# Shaping an antibody against a HicB antitoxin

Target, a type II toxin-antitoxin system HicB family antitoxin from Negativicutes: MEKMAYPVIFEKENDGYFVTVPDLNINTQGENLPEAIMMARDLISLYILDNEEEGKKIALPNTVKFELSKGAILSYVDIDMASYRKKYGSKTVKKNCTIPAWLNNKAEELNINFSKTLQEALMKKIS

Starting antibody Fv: VH: EVQLQQSGAELVRPGALVKLSCKASGFTFTRYEIHWVKQRPEQGLELIGWINLVQDETIYDPKFQDKASITADTSSNTAYLQLSSLTSEDTAVYYCARSNGFYKLYWGQGTTLTVSS VL: DIKMTQSPSSMSASLGESVTITCKASRDIYDRVSWYQQKPWKSPKTLIYYADKLKDGVPSRFSGSGSGQDYSLTISSLESDDTATYYCLQYLRTPPTFGSGTKLELK

Backbone model:
Amino acid sequence: MEKMAYPVIFEKENDGYFVTVPDLNINTQGENLPEAIMMARDLISLYILDNEEEGKKIALPNTVKFELSKGAILSYVDIDMASYRKKYGSKTVKKNCTIPAWLNNKAEELNINFSKTLQEALMKKIS
Amino acid sequence: EVQLQQSGAELVRPGALVKLSCKASGFTFTRYEIHWVKQRPEQGLELIGWINLVQDETIYDPKFQDKASITADTSSNTAYLQLSSLTSEDTAVYYCARSNGFYKLYWGQGTTLTVSS
Amino acid sequence: DIKMTQSPSSMSASLGESVTITCKASRDIYDRVSWYQQKPWKSPKTLIYYADKLKDGVPSRFSGSGSGQDYSLTISSLESDDTATYYCLQYLRTPPTFGSGTKLELK
Repeated sequence: MEKMAYPVIFEKENDGYFVTVPDLNINTQGENLPEAIMMARDLISLYILDNEEEGKKIALPNTVKFELSKGAILSYVDIDMASYRKKYGSKTVKKNCTIPAWLNNKAEELNINFSKTLQEALMKKIS
Repeated sequence: EVQLQQSGAELVRPGALVKLSCKASGFTFTRYEIHWVKQRPEQGLELIGWINLVQDETIYDPKFQDKASITADTSSNTAYLQLSSLTSEDTAVYYCARSNGFYKLYWGQGTTLTVSS
Repeated sequence: DIKMTQSPSSMSASLGESVTITCKASRDIYDRVSWYQQKPWKSPKTLIYYADKLKDGVPSRFSGSGSGQDYSLTISSLESDDTATYYCLQYLRTPPTFGSGTKLELK
């Protein structure tokens, strides 16, 4: 989930490359191959982030056969969702929870940031 | 070369209907979205909507949902914008634009529509 | 809908000056902003996409910057050919929405 690689198809057009991600049925474009690869990585990463924020399931990379037009390039494009969320994953939600009163009082005495502490604990659990 | 060639200027009466065209060349028509944008005299740009033929999807800005109809003919690589029940508020330049997955727009030359009694 | 608040609505500047036009989005748009130049009686053309990427063929005196909700277009060393109206566009969410435009005139 944090690091994945999707097969991506790059097809030359008059003004660059048309980019398709078969497993996700999404597409983009780049003016040249390096840009097209970067746009593919960004497209996949944003797609995953948006679906995660909406609680939706995301298709994993599982396409193994490809029907490629003449001159098409197939490559796997890696993504790193941990890095992507650091840059763009700022959406927050409020959660109501309860903790023992003694724990609350000690945490307040030490000026512990509850939100930060919760986020750190959850990050450890999902890694 | 990517080109979007739009139909010529139109002068029409209020209440009429008009169909504007946008002929595409230099790219695979069905791989991209064709957007329509309205610009009233000395005013800004307003998105009307777009069509994506691969997904068979046409999307409209709510302001234009009862005003505009966007269609396409893949045999002629042409997108159309139909505007109904014309009023003076519809007097504008209308642009078509190719969108490549939300990053860049490539614009046609625009069609001037004048609605005059 | 994501609202794009563009400022200023108009400005005047002298040849060789540097000017900055801003757009503020109503939410974080994750750098999904493009900038367009429209000269009088012409269709718009793309200058900048993905907040700071220069479209091929656009002079390097144009630059984009910003993050989150706040984005800017900067034109350094103004030339007479830069007289135009400039628009931002967010494309993170449907419908994509334009800023209201900034008319730039040379003194």

The heavy chain covers the target's acidic Glu13–Asp15 loop and the strands bearing Phe18 and Gln29. The light chain lies along the target's helices, around Met39, Asp42 and Tyr88. Numbering is sequential within each chain. All structures and outcomes here are computed predictions, unconfirmed by experiment.

## The acidic loop and the helical edge

Problem: What follows from changing heavy phenylalanine 102 to glutamate and light tyrosine 30 to histidine?

Solution: The calculation disfavors this mutant. Heavy Glu102 gains a hydrogen bond to target Thr28, and light His30 preserves the tyrosine's contacts with target Tyr88. Elsewhere, some packing against target Gln29 and Glu31 disappears, but neither mutation can be blamed alone.

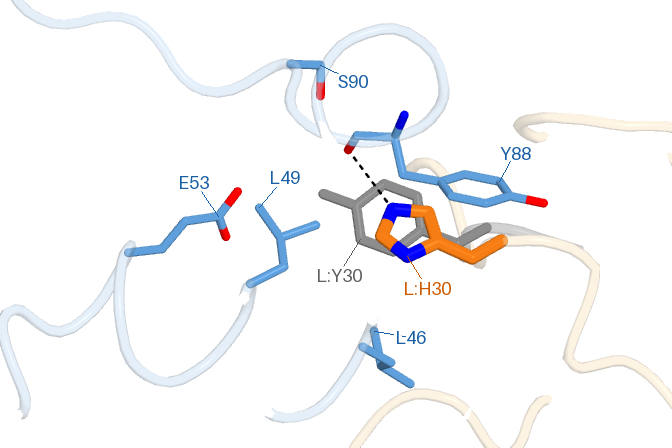
Light tyrosine 30 to histidine near target Tyr88, with the old side chain gray, the new orange and target residues blue. Each close-up shows one of several predicted models, with close polar atoms joined by dashes; the description keeps to bonds found in a majority of the models.

Problem: What about heavy glycine 26 to lysine with light leucine 92 to glycine?

Solution: The pair is predicted to be tolerated, without gain, and is not kept. Heavy Lys26 retains the backbone hydrogen bond to target Asn14. Light Gly92 gives up target Leu46, perhaps offset by new heavy-chain contacts.

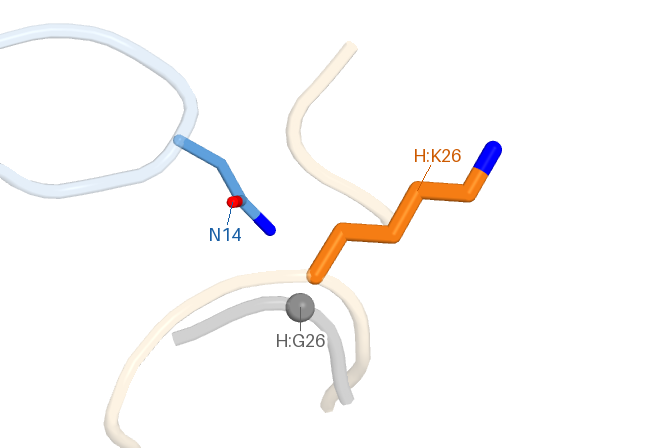
Heavy glycine 26 to lysine beside target Asn14.

Problem: How do heavy phenylalanine 27 to tryptophan and heavy arginine 98 to glycine fare?

Solution: The modelled interaction gets weaker. Heavy Trp27 rests against target Asp15, but heavy Gly98 loses the salt bridge to that aspartate and a hydrogen bond to target Gln29. A ring probably cannot replace a complementary charge.

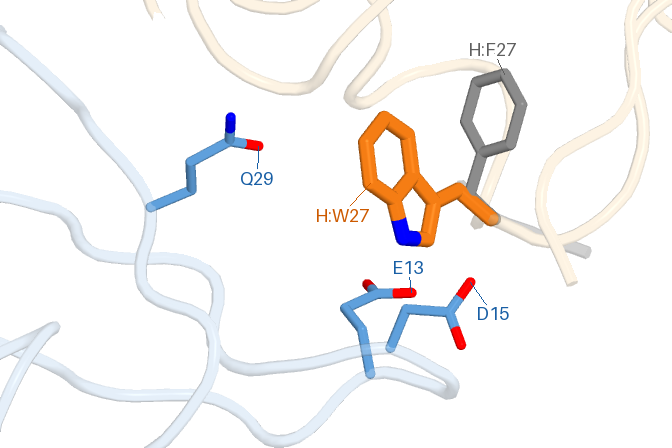
Heavy phenylalanine 27 to tryptophan near target Glu13 and Asp15.

Problem: What results from heavy arginine 31 to serine plus light aspartate 56 to leucine?

Solution: They are expected to reduce affinity. Light Leu56 removes a like charge beside target Glu31. However, heavy Ser31 forfeits salt bridges to target Glu11 and Glu13 and contact with Phe18, probably the greater cost.

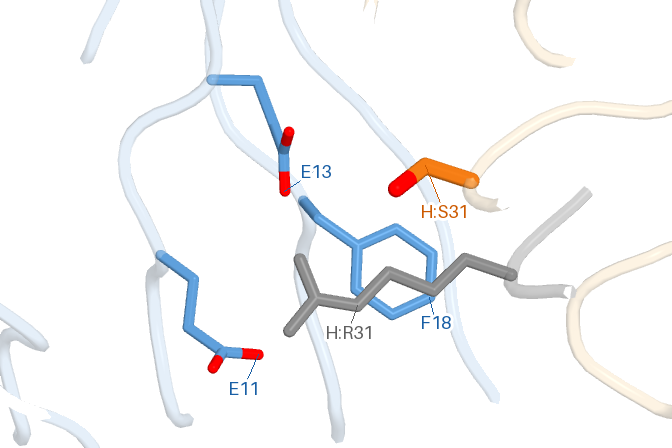
Heavy arginine 31 to serine near target Glu11, Glu13 and Phe18.

Problem: What if heavy glycine 26 to proline, phenylalanine 27 to methionine and lysine 104 to arginine join light leucine 92 to serine?

Solution: The combination is predicted to destabilize the complex. Heavy Arg104 preserves the salt bridges to target Glu31 and Glu35. Heavy Pro26 loses the backbone bond to target Asn14, and light Ser92 leaves target Leu46; either may contribute.

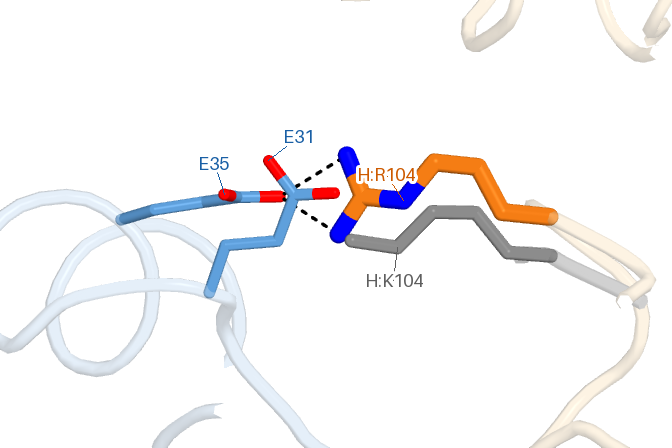
Heavy lysine 104 to arginine near target Glu31 and Glu35.

## The strands and their flanks

Problem: What do heavy asparagine 52 to glutamine and heavy asparagine 100 to alanine do?

Solution: Predicted affinity stays about level, so the starting design stands. Heavy position 52 remains out of steady contact. Heavy Ala100 adds packing against target Phe18 and Thr28, while heavy Tyr32 leaves target Gln29, possibly an even trade.

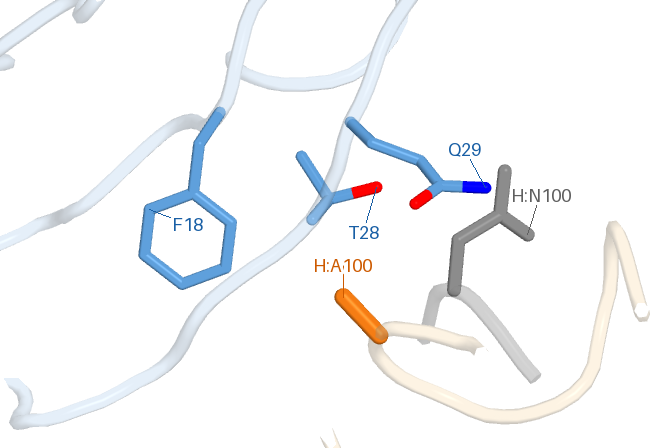
Heavy asparagine 100 to alanine near target Phe18, Thr28 and Gln29.

Problem: How does heavy glutamate 33 to arginine fare with light tyrosine 30 to histidine?

Solution: The calculation favors this mutant, which becomes the best design so far. Light His30 again holds target Tyr88. Heavy Arg33 only grazes target Asn27, but other heavy residues gain contacts with target Phe18, Gln29 and Glu35. The charge reversal may suit this acidic surface, though its effect is not isolated.

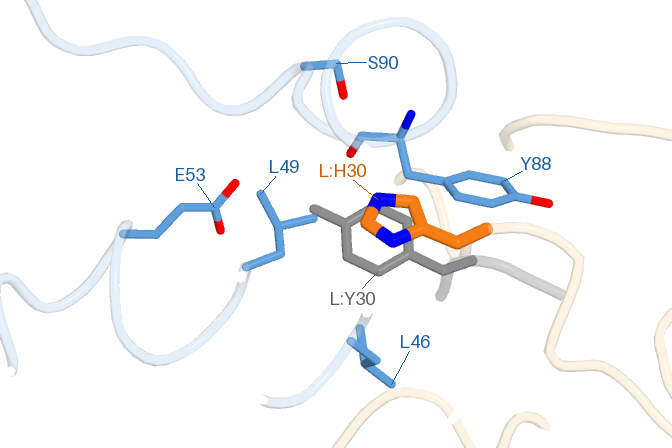
Light tyrosine 30 to histidine near target Glu53 and Tyr88.

Problem: What follows from heavy threonine 28 to lysine and heavy arginine 31 to leucine?

Solution: They are predicted to be severely damaging, and the antibody cannot be placed reliably. Previously, heavy Thr28 hydrogen-bonds to target Glu13, while heavy Arg31 pairs with target Glu11 and Glu13. Replacing both probably dismantles a polar anchor.

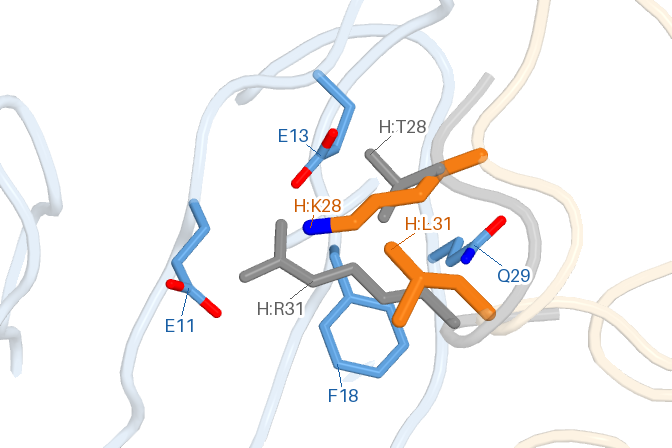
Heavy threonine 28 to lysine and arginine 31 to leucine, with target Glu11, Glu13 and Phe18.

## The light chain and the helices

Problem: What about light arginine 32 to glycine with light leucine 92 to aspartate?

Solution: The modelled interaction gets much weaker, and the antibody shifts. Light Gly32 loses a salt bridge to target Asp42 and a hydrogen bond to target Tyr84. Light Asp92 scarcely reaches target Leu46. Removing polar partners while adding negative charge probably suits this acidic helix poorly.

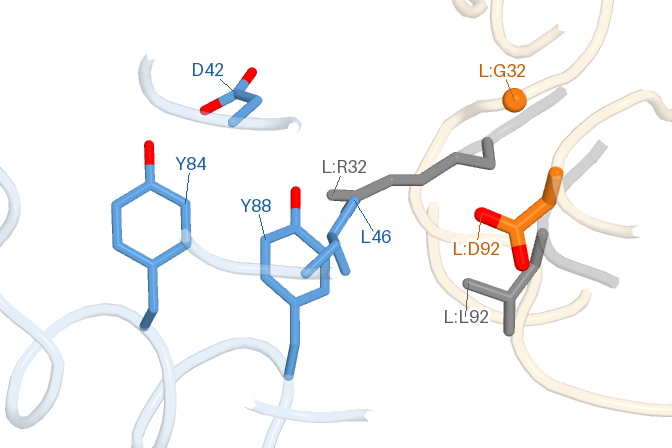
Light arginine 32 to glycine and leucine 92 to aspartate near target Asp42, Leu46 and Tyr84.

Problem: What results from light aspartate 28 to leucine and light alanine 51 to threonine?

Solution: They are expected to enhance affinity, and both carry forward. Light position 28 only brushes target Ser90 before and after, and light position 51 makes no lasting contact. The contacts do not explain the gain.

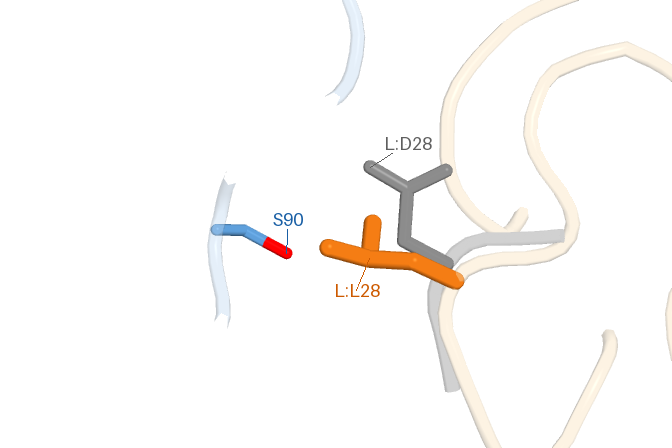
Light aspartate 28 to leucine beside target Ser90.

Problem: What if heavy arginine 31 to threonine and tyrosine 106 to isoleucine accompany light tyrosine 49 to asparagine and tyrosine 50 to arginine?

Solution: The calculation strongly disfavors this mutant and finds no dependable arrangement. It removes the arginine serving target Glu11 and Glu13, plus tyrosines that hydrogen-bond to target Glu31, Glu35 and Asp42. Their separate costs are unknown.

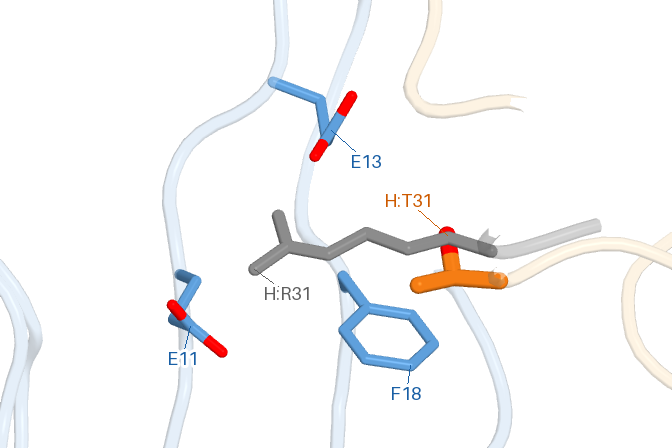
Heavy arginine 31 to threonine, overlaid on the earlier design's pose, near target Glu11, Glu13 and Phe18.

## Around the third heavy loop

Problem: How do heavy asparagine 52 to glutamine, serine 99 to glutamine and phenylalanine 102 to glutamate combine with light arginine 32 to histidine?

Solution: They are predicted to stabilize the complex, and all are kept. Heavy Gln52 now hydrogen-bonds to target Asn27, while heavy position 99 still only skims target Gln29. Heavy Glu102 settles against target Met39 and Asp42 despite the like charge. Light His32 trades the salt bridge with target Asp42 for a hydrogen bond, leaves target Tyr84 and meets target Leu46. Both heavy Gln52 and Glu102 appear in earlier discarded mutants, so context may matter.

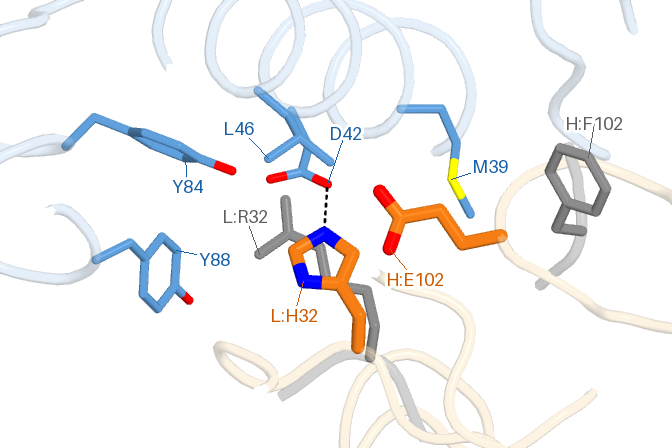
Light arginine 32 to histidine and heavy phenylalanine 102 to glutamate near target Met39, Asp42 and Leu46.

Problem: What do heavy valine 54 to leucine and heavy glutamate 102 to phenylalanine do?

Solution: The modelled interaction is essentially unchanged, and neither is kept. Heavy Leu54 reaches target Phe18. Heavy Phe102 adds target Met38 and removes the like charge, yet these apparent benefits bring no net gain.

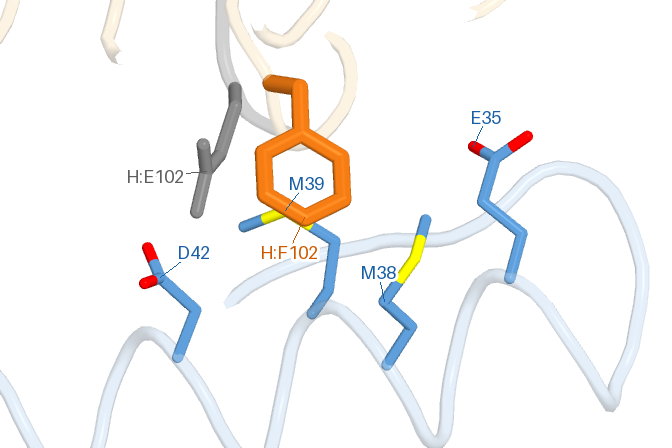
Heavy glutamate 102 to phenylalanine near target Met38, Met39 and Asp42.

Problem: What follows from heavy glycine 101 to alanine and light leucine 28 to threonine?

Solution: They are expected to reduce affinity sharply. Light position 28 stays peripheral. Heavy Ala101 keeps its backbone bond to target Gln29 and adds packing there and against target Met39. However, heavy Arg31 loses its bond to target Gln29, and light Asp31 its salt bridge to target Lys87. The added methyl may crowd the loop or restrict its backbone.

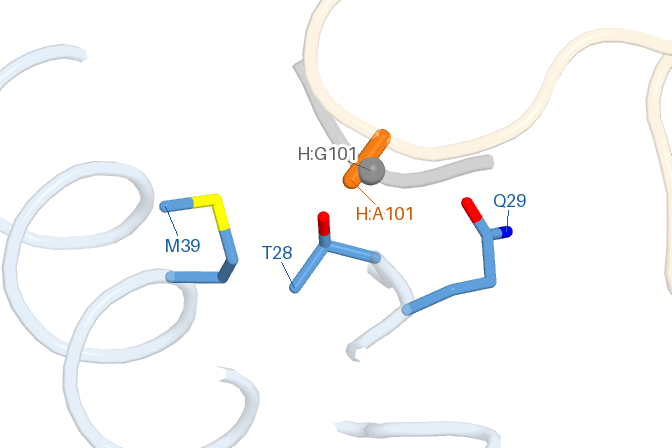
Heavy glycine 101 to alanine near target Thr28, Gln29 and Met39.

Problem: What about heavy asparagine 100 to methionine with heavy glutamate 102 to phenylalanine?

Solution: The pair is predicted to be tolerated but no better, and is not adopted. Heavy Met100 turns glancing contacts into packing along target Gln29–Glu31, and heavy Phe102 spreads onto target Glu35 and Met38. Heavy Thr28 loses its backbone bond to target Glu13, perhaps cancelling any benefit.

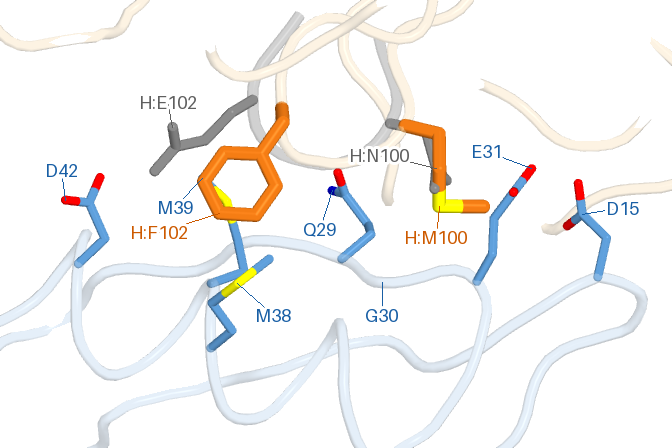
Heavy asparagine 100 to methionine and glutamate 102 to phenylalanine near target Gln29, Glu31 and Met39.

## The whole interface

The best design overall, strongly favored by the calculation over the start: VH: EVQLQQSGAELVRPGALVKLSCKASGFTFTRYRIHWVKQRPEQGLELIGWIQLVQDETIYDPKFQDKASITADTSSNTAYLQLSSLTSEDTAVYYCARQNGEYKLYWGQGTTLTVSS VL: DIKMTQSPSSMSASLGESVTITCKASRLIHDHVSWYQQKPWKSPKTLIYYTDKLKDGVPSRFSGSGSGQDYSLTISSLESDDTATYYCLQYLRTPPTFGSGTKLELK

It carries heavy Arg33, Gln52, Gln99 and Glu102, with light Leu28, His30, His32 and Thr51.

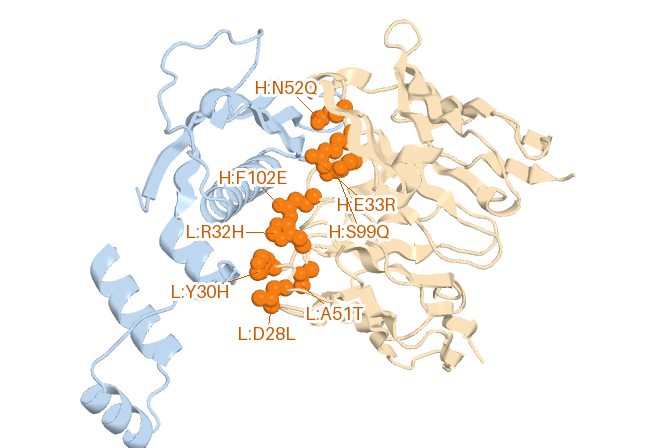
The final complex, target pale blue and binder pale orange, with side chains that differ from the start as orange spheres.

Because mutations arrive in groups, preferences at single positions are inferences. The predictions favor positive side chains facing the target's acids: heavy Arg31 for Glu11 and Glu13, heavy Arg98 for Asp15, and heavy Lys104 for Glu31 and Glu35. They also favor retaining the hydrogen-bonding heavy Thr28 and the small heavy Gly101.

Along the helices, they favor light Tyr49 and Tyr50 for packing and hydrogen bonds, a ring at light position 30 against target Tyr88, and a polar partner for target Asp42 at light position 32. They argue against stripping these polar anchors or enlarging heavy Gly101, and show no clear reward for extra hydrophobic packing at heavy positions 54, 100 and 102.